# Substitutions in a minibinder against archaeal ribosomal protein uL18

The target is the archaeal large ribosomal subunit protein uL18.

Target sequence: MARVFVPYKRKQKGRTDYKKRLKLVLSKKPRIVIRKSLKSMNVQLVQYTEKGDKVLLCASSHDIEKMGWKYRSNSIPACYLIGILFGKKMKQAKQEDGVVDIWFYPSTKGSRLYGTIKGIIDAGIEVNAKDVMFPRQERLEGKHIAAIAKKNPNNFSRYNKENLKADDLPKQVEALKKKILENG

Starting binder sequence: HFNPLEQTILEDLREAKAEAEERSREAGDPEVYRMVVAEALLEARDLLDDDEEAVEALRREAFG

Folding the sequences together gives this model.
């Protein structure tokens, strides 16, 4: 059985987390922490200290929703946009590279993680991630979903509600990406 | 039996399996396979409006 990750049962989390946390505190470099939930994504730039964690910057699903994103906020295109927003904030704060704490995340749930990281990279930040792990560009841009929707125009009740069309998704990704990059 | 949207997604998942095999082999890394499959299943879930039973049925049929 090819089980990549056993969440809580990895129980060694406490011991592993302690060793990695100690290295992070001793390095004094801020780290990129990507926190996901069932319906959202949150990205933080965190300075680890012995007295506590200090959040220097953040970007989240909520932020892109406030900018007019109406599609699902935990999808690969949404995570890509959150990554672009976060990277833009890092550039504005003159942070030109960063280290992502990838070891906190199970590999089987990492597609949104790597979509987010790709967005950070595309905003101009150098990040410690393997290129081969990134979703293909057409998925990041929403073009793959749009292609499927084009084959089945009558079957997307959620996307066909009022003003949300799946085949418009790539245009909406590009529009928000532009908005994010301009507003910086 | 799958409706037309589900059949289109099934075909997409089968293409994703082939892509996952190719990219994993090229990278020499079995994690690439899992990441490609995970991204395709996330899209299927989005297209099926979180119908987990339908997604699981398609997953079993495609990857089985």
């Amino acid at each position: 059985m090819a089980r990549v990750f056993v969440p809580y049962k990895r129980k060694q989390k406490g011991r592993t987390d302690y060793k990695k946390r100690l290295k992070l505190v001793l390095s004094k470099k801020p780290r990129i922490v990507i926190r996901k939930s069932l319906k959202s994504m949150n990205v933080q730039l965190v300075q680890y200290t012995e007295k506590g964690d200090k959040v220097l910057l953040c970007a989240s699903s909520h932020d892109i929703e406030k900018m007019g994103w109406k599609y699902r906020s935990n999808s690969i295109p949404a995570c890509y946009l959150i990554g672009i927003l976060f990277g833009k904030k890092m550039k504005q704060a003159k942070q030109e590279d960063g280290v992502v704490d990838i070891w906190f995340y199970p590999s089987t749930k990492g597609s949104r993680l790597y979509g987010t990281i790709k967005g950070i990279i595309d905003a101009g930040i150098e990040v410690n991630a393997k290129d081969v792990m990134f979703p293909r560009q057409e998925r990041l841009e929403g073009k793959h979903i749009a292609a499927i929707a084009k084959k089945n125009p009558n079957n997307f009740s959620r996307y066909n509600k009022e003003n949300l069309k799946a085949d418009d998704l790539p245009k909406q990704v590009e529009a928000l990406k532009k908005k994010i990059l301009e507003n910086g | 039996h799958f409706n037309p949207l589900e059949q289109t997604i099934l075909e997409d998942l089968r293409e994703a399996k082939a892509e996952a095999e190719e990219r994993s082999r090229e990278a020499g890394d079995p994690e690439v396979y899992r990441m490609v499959v995970a991204e395709a299943l996330l899209e299927a879930r989005d297209l099926l409006d979180d119908d987990e039973e339908a997604v699981e049925a398609l997953r079993r049929e495609a990857f089985g």

All structures and binding outcomes here are computed; none has been measured.

## Mutant 1: R34N

Binder R34, in helix 2, only grazes target S107 and T108. With asparagine there, computed binding goes down sharply, and the starting design remains the running best. The mutant cannot be placed reliably on the target, a loss that arginine's faint contacts do not explain.

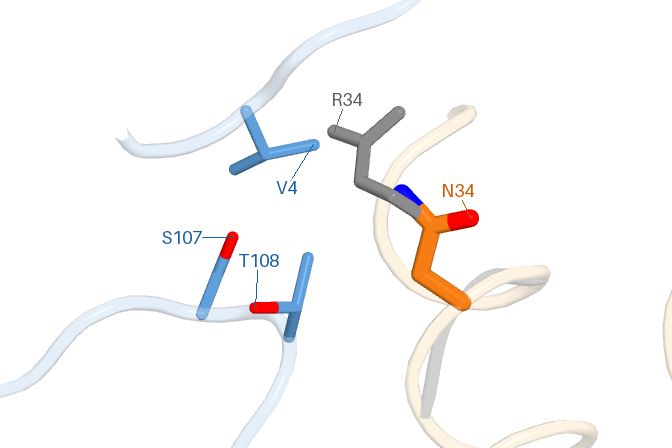
R34N overlaid on the earlier pose near target V4, S107 and T108, with the old side chain gray, the new one orange and target residues blue. The close-ups each come from a single predicted structure, whose polar contacts are dashed; only those that persist from model to model count as bonds in the text.

## Mutant 2: D12Y/R34P/E39M

In binder helix 1, D12 hydrogen-bonds to target H144 and lies against H144 and I148. In helix 2, R34 grazes target S107 and T108, while E39 meets target P135 and forms a salt bridge with R139. Computed binding goes up, and all three substitutions enter the running best.

Y12 still lies against target H144 and I148, P34 rests on T108, and M39 reaches I76 and S111 as well as P135 and R139. Added nonpolar contact may outweigh the lost salt bridge, but no single substitution can be credited.

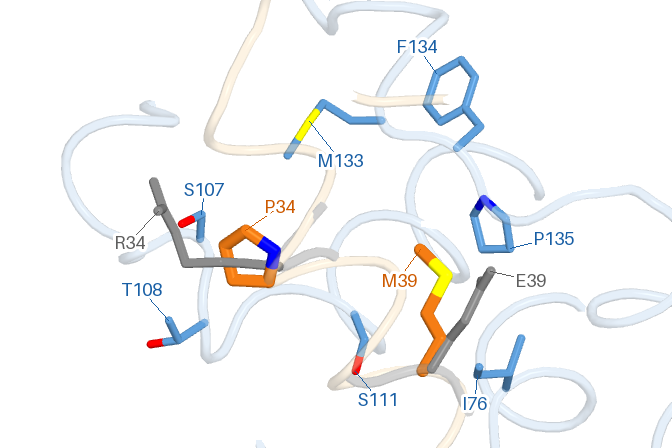
E39M and R34P, with target I76, S107, T108, S111 and P135 among the residues drawn.

## Mutant 3: D46F

Binder D46, late in helix 2, pairs with the charge of target R72 and hydrogen-bonds to Y159. Phenylalanine sends computed binding up and is carried forward. Its ring sits among target Y71, R72, S75, I145, Y159 and L169. This pocket has considerable aromatic and aliphatic surface, and filling it is probably worth more than aspartate's polar bonds.

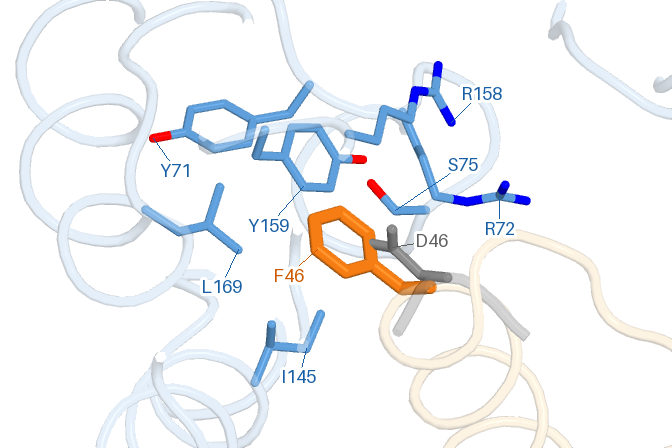
D46F among target Y71, R72, S75, I145, R158, Y159 and L169.

## Mutant 4: R23Q/R45K/F46R

Binder R23, in helix 1, hydrogen-bonds to the backbone of target V132 and F134 and leans on R136. In helix 2, R45 has no consistent partner, and F46 occupies the pocket by target R72 and Y159. Computed binding goes down steeply, so the running best stands.

No dependable bound arrangement emerges. Putting a positive charge beside target R72 could be costly, as could shortening binder residue 23, but their effects cannot be separated here.

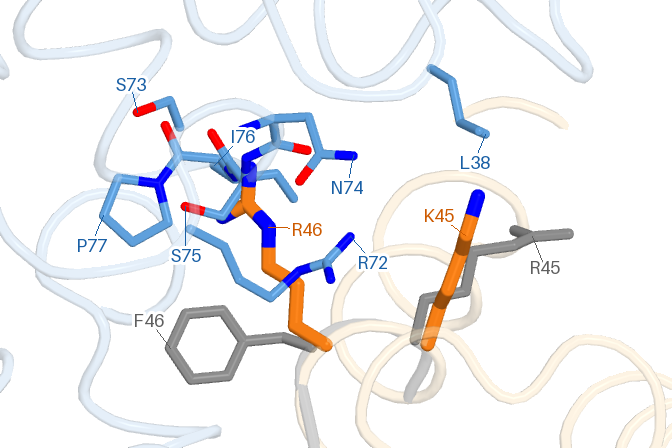
F46R and R45K overlaid on the earlier pose, near target residues including R72, S75 and I76.

## Mutant 5: T8D

Binder T8, in helix 1, touches target I148 and K151 and hydrogen-bonds to N152. The substitution takes computed binding far down and is dropped. The binder's placement becomes uncertain. Aspartate lacks threonine's methyl and hydroxyl groups, and its charge may sit poorly against target I148 even with K151 nearby.

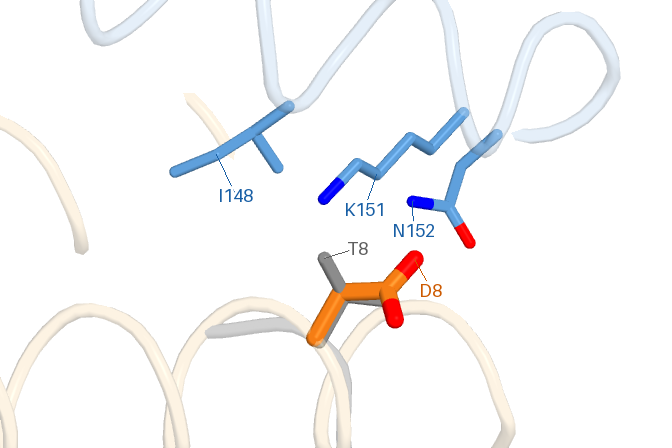
T8D overlaid on the earlier pose beside target I148, K151 and N152.

## Mutant 6: D50F

Binder D50, in the loop after helix 2, forms a salt bridge with target R72. Computed binding goes down by a wide margin, and D50 stays. F50 finds no lasting contact and the binder shifts, separating its T8 from target I148 and its E31 from target M133. The charge pair may help hold the binder in register.

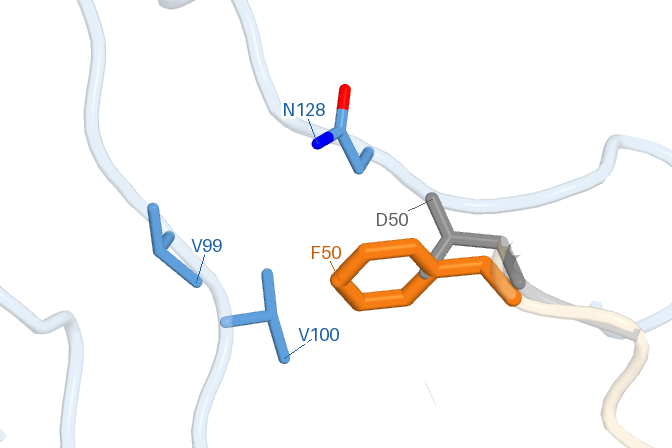
D50F with the old binder overlaid on the new pose, showing target V99, V100 and N128.

## Mutant 7: R23K

Binder R23 donates hydrogen bonds to the backbone of target V132 and F134 while lying against the similarly charged R136. Lysine keeps the charge, yet computed binding goes down sharply and the running best is unchanged.

K23 only brushes those target residues, and a new hydrogen bond from binder E43 to target H144 does not compensate. The site likely depends on arginine's guanidinium group, which can bridge backbone carbonyls more readily than lysine's amine.

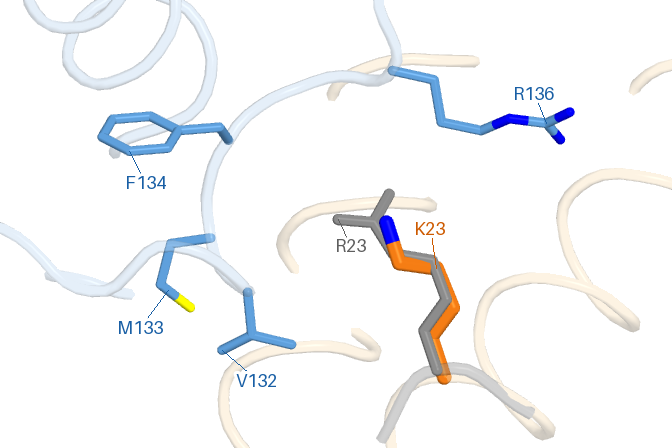
R23K beside target V132, M133, F134 and R136.

## Mutant 8: E43D

Binder E43, in helix 2, lies against target R139 and I145 and forms a salt bridge with R139. With the shorter acid, computed binding goes up, making this mutant the running best.

D43 keeps the salt bridge and the I145 contact. Elsewhere, binder R23 now lies near target R139, and binder E31 leaves target M133. A less flexible side chain may pay less to hold the same charge pair, though the contacts offer no clear explanation.

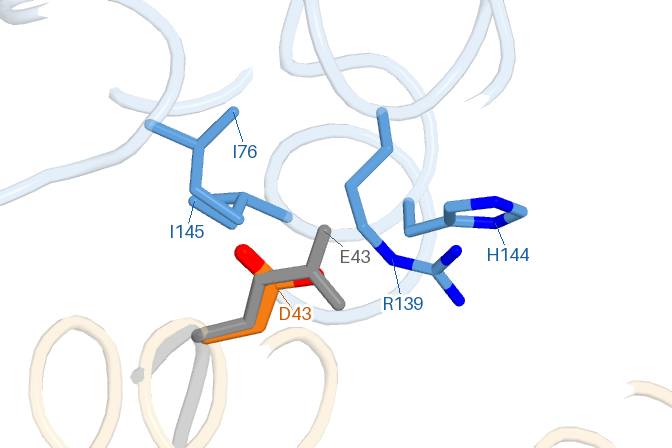
E43D with target I76, R139, H144 and I145.

## Mutant 9: Y12K

In the running best, binder Y12 rests on target H144 and I148 and hydrogen-bonds to R139. Lysine drives computed binding far down, so tyrosine is retained. There is no trustworthy pose to inspect. Both aspartate and tyrosine are accommodated here, which suggests that the trouble is a positive charge near target R139.

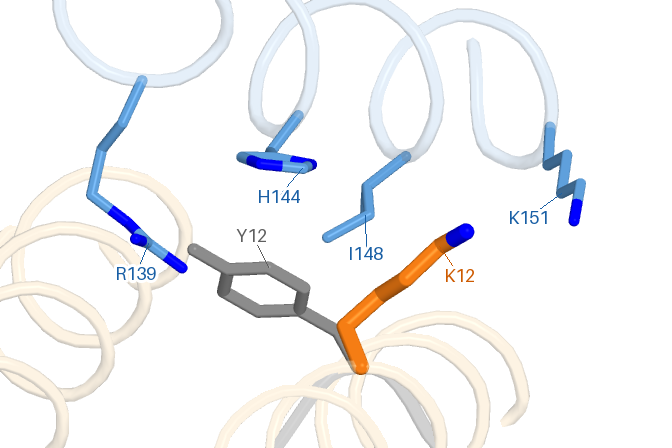
Y12K overlaid on the earlier pose near target R139, H144, I148 and K151.

## Mutant 10: V36L

Binder V36, in helix 2, makes only glancing contact with target R139. Computed binding goes down heavily, and leucine is not kept. L36 has no stable target partner, binder L42 loses target S75, and binder D49 loses its salt bridge to target R72. These distant changes suggest that the larger side chain disturbs how the binder's helices sit.

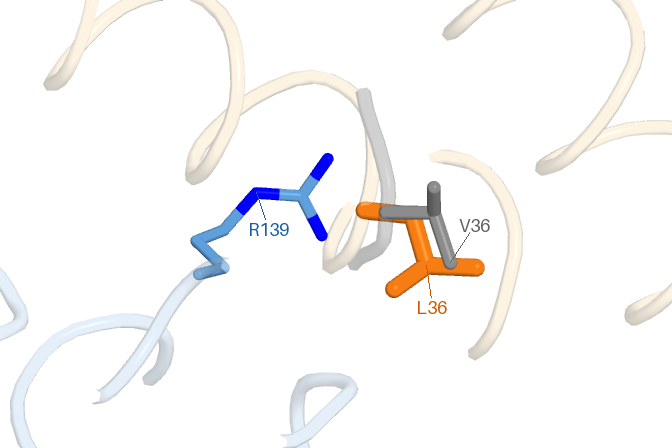
V36L with target R139.

## Mutant 11: T8D

This substitution now comes on the background containing D43, where binder T8 touches target I148 and hydrogen-bonds to N152. Again computed binding goes down sharply, and T8 stays. The mutant once more has no reliable placement, supporting the idea that this spot suits a small, neutral side chain better than an acid.

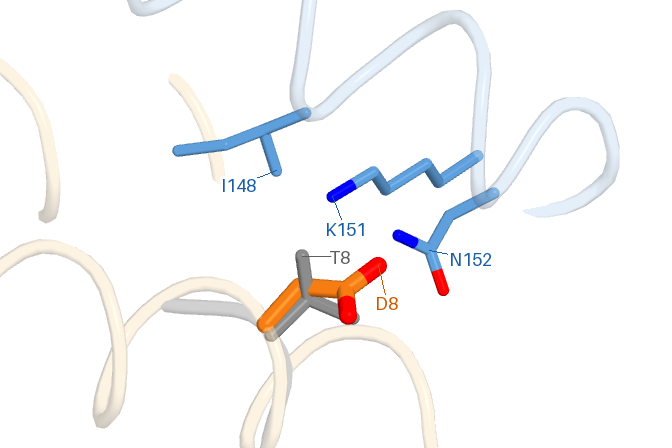
T8D overlaid on the earlier design's pose, with target I148, K151 and N152.

## Mutant 12: R45E

Binder R45, in helix 2, just skims target R72. Computed binding holds about level, and the running best keeps arginine. E45 is just as loosely engaged with R72, while binder L42 loses contact with target S75. Tolerance of a charge reversal suggests that position 45 is peripheral.

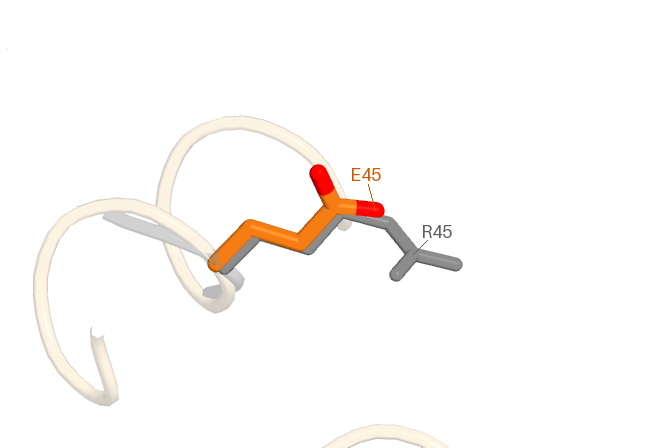
R45E, with no target residue close enough to be drawn.

## Mutant 13: D43N

Binder D43 forms a salt bridge with target R139 and touches I145. On changing the acid to an amide, computed binding goes down steeply, so D43 remains. The bound arrangement is no longer well defined. Asparagine is nearly the same size as aspartate, and both acids tried here pair with target R139, so the negative charge is probably what matters.

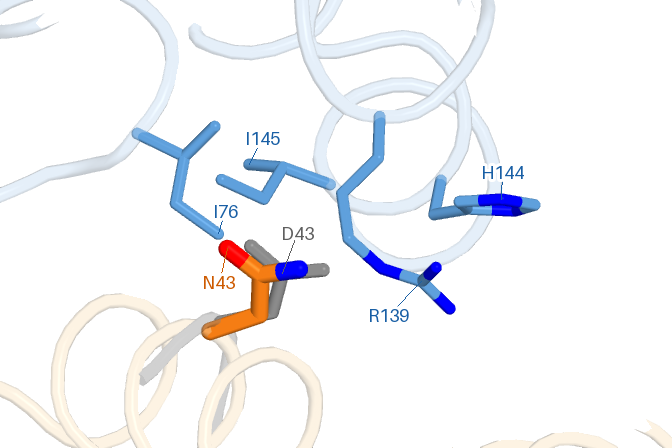
D43N overlaid on the earlier pose among target I76, R139, H144 and I145.

## Mutant 14: P4S

Binder P4, near the start of helix 1, lightly brushes target N152. Computed binding is essentially unchanged, and serine is not adopted. S4 gains a hydrogen bond to N152, but at the interface's edge this may simply replace a bond to water.

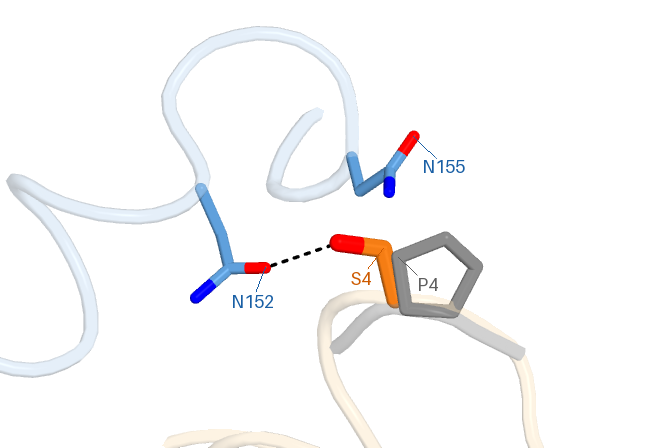
P4S beside target N152 and N155.

## Mutant 15: D50T

Binder D50 pairs with target R72 from the loop after helix 2. Threonine brings computed binding down, leaving the running best as it is. T50 hardly reaches R72, and binder E31 loses its hydrogen bond to target S107. Both an aromatic and a small polar replacement fare worse than aspartate, which points to the value of the salt bridge.

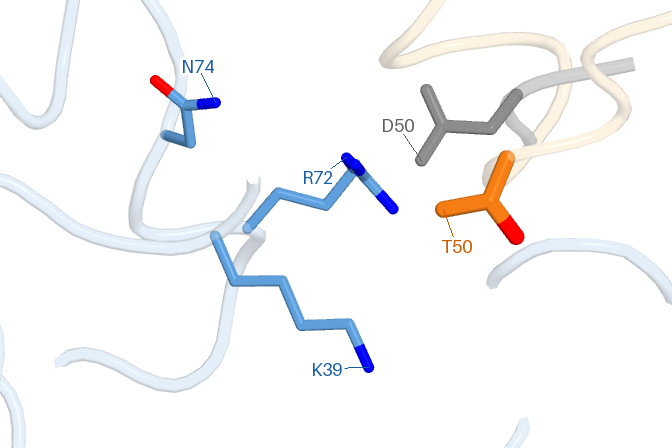
D50T with target K39, R72 and N74.

## The overall best design

The best design carries D12Y/R34P/E39M/E43D/D46F, from mutants 2, 3 and 8. Its computed binding is far above that of the start, and its interface is predicted with confidence.

Final binder sequence: HFNPLEQTILEYLREAKAEAEERSREAGDPEVYPMVVAMALLDARFLLDDDEEAVEALRREAFG

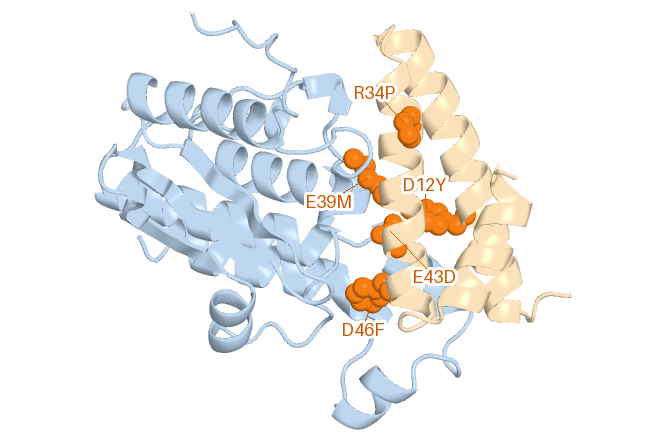
The whole final complex, with the target pale blue, the binder pale orange and the side chains that differ from the start as orange spheres.

## What this target wants from a binder

The predictions favor a nonpolar face on binder helix 2. F46 fills the pocket by target Y71, I145, Y159 and L169, the clearest gain from added packing. M35, M39, L42 and L47 extend this face, although none is tested alone. M39 improves the design only as far as is known in combination with Y12 and P34.

They also favor acids facing target arginines: binder position 43 against R139, with aspartate preferred to glutamate, and D50 against R72. On helix 1, they favor arginine at 23 for the target backbone at V132 and F134, threonine at 8 for target I148 and N152, and tyrosine over lysine at 12.

Substitutions to avoid, by these predictions, are neutral residues at binder 43 or 50, lysine at 12 or 23, and aspartate at 8. Sparse contact does not guarantee freedom to substitute: P4S and R45E make little difference, but R34N and V36L send computed binding far down.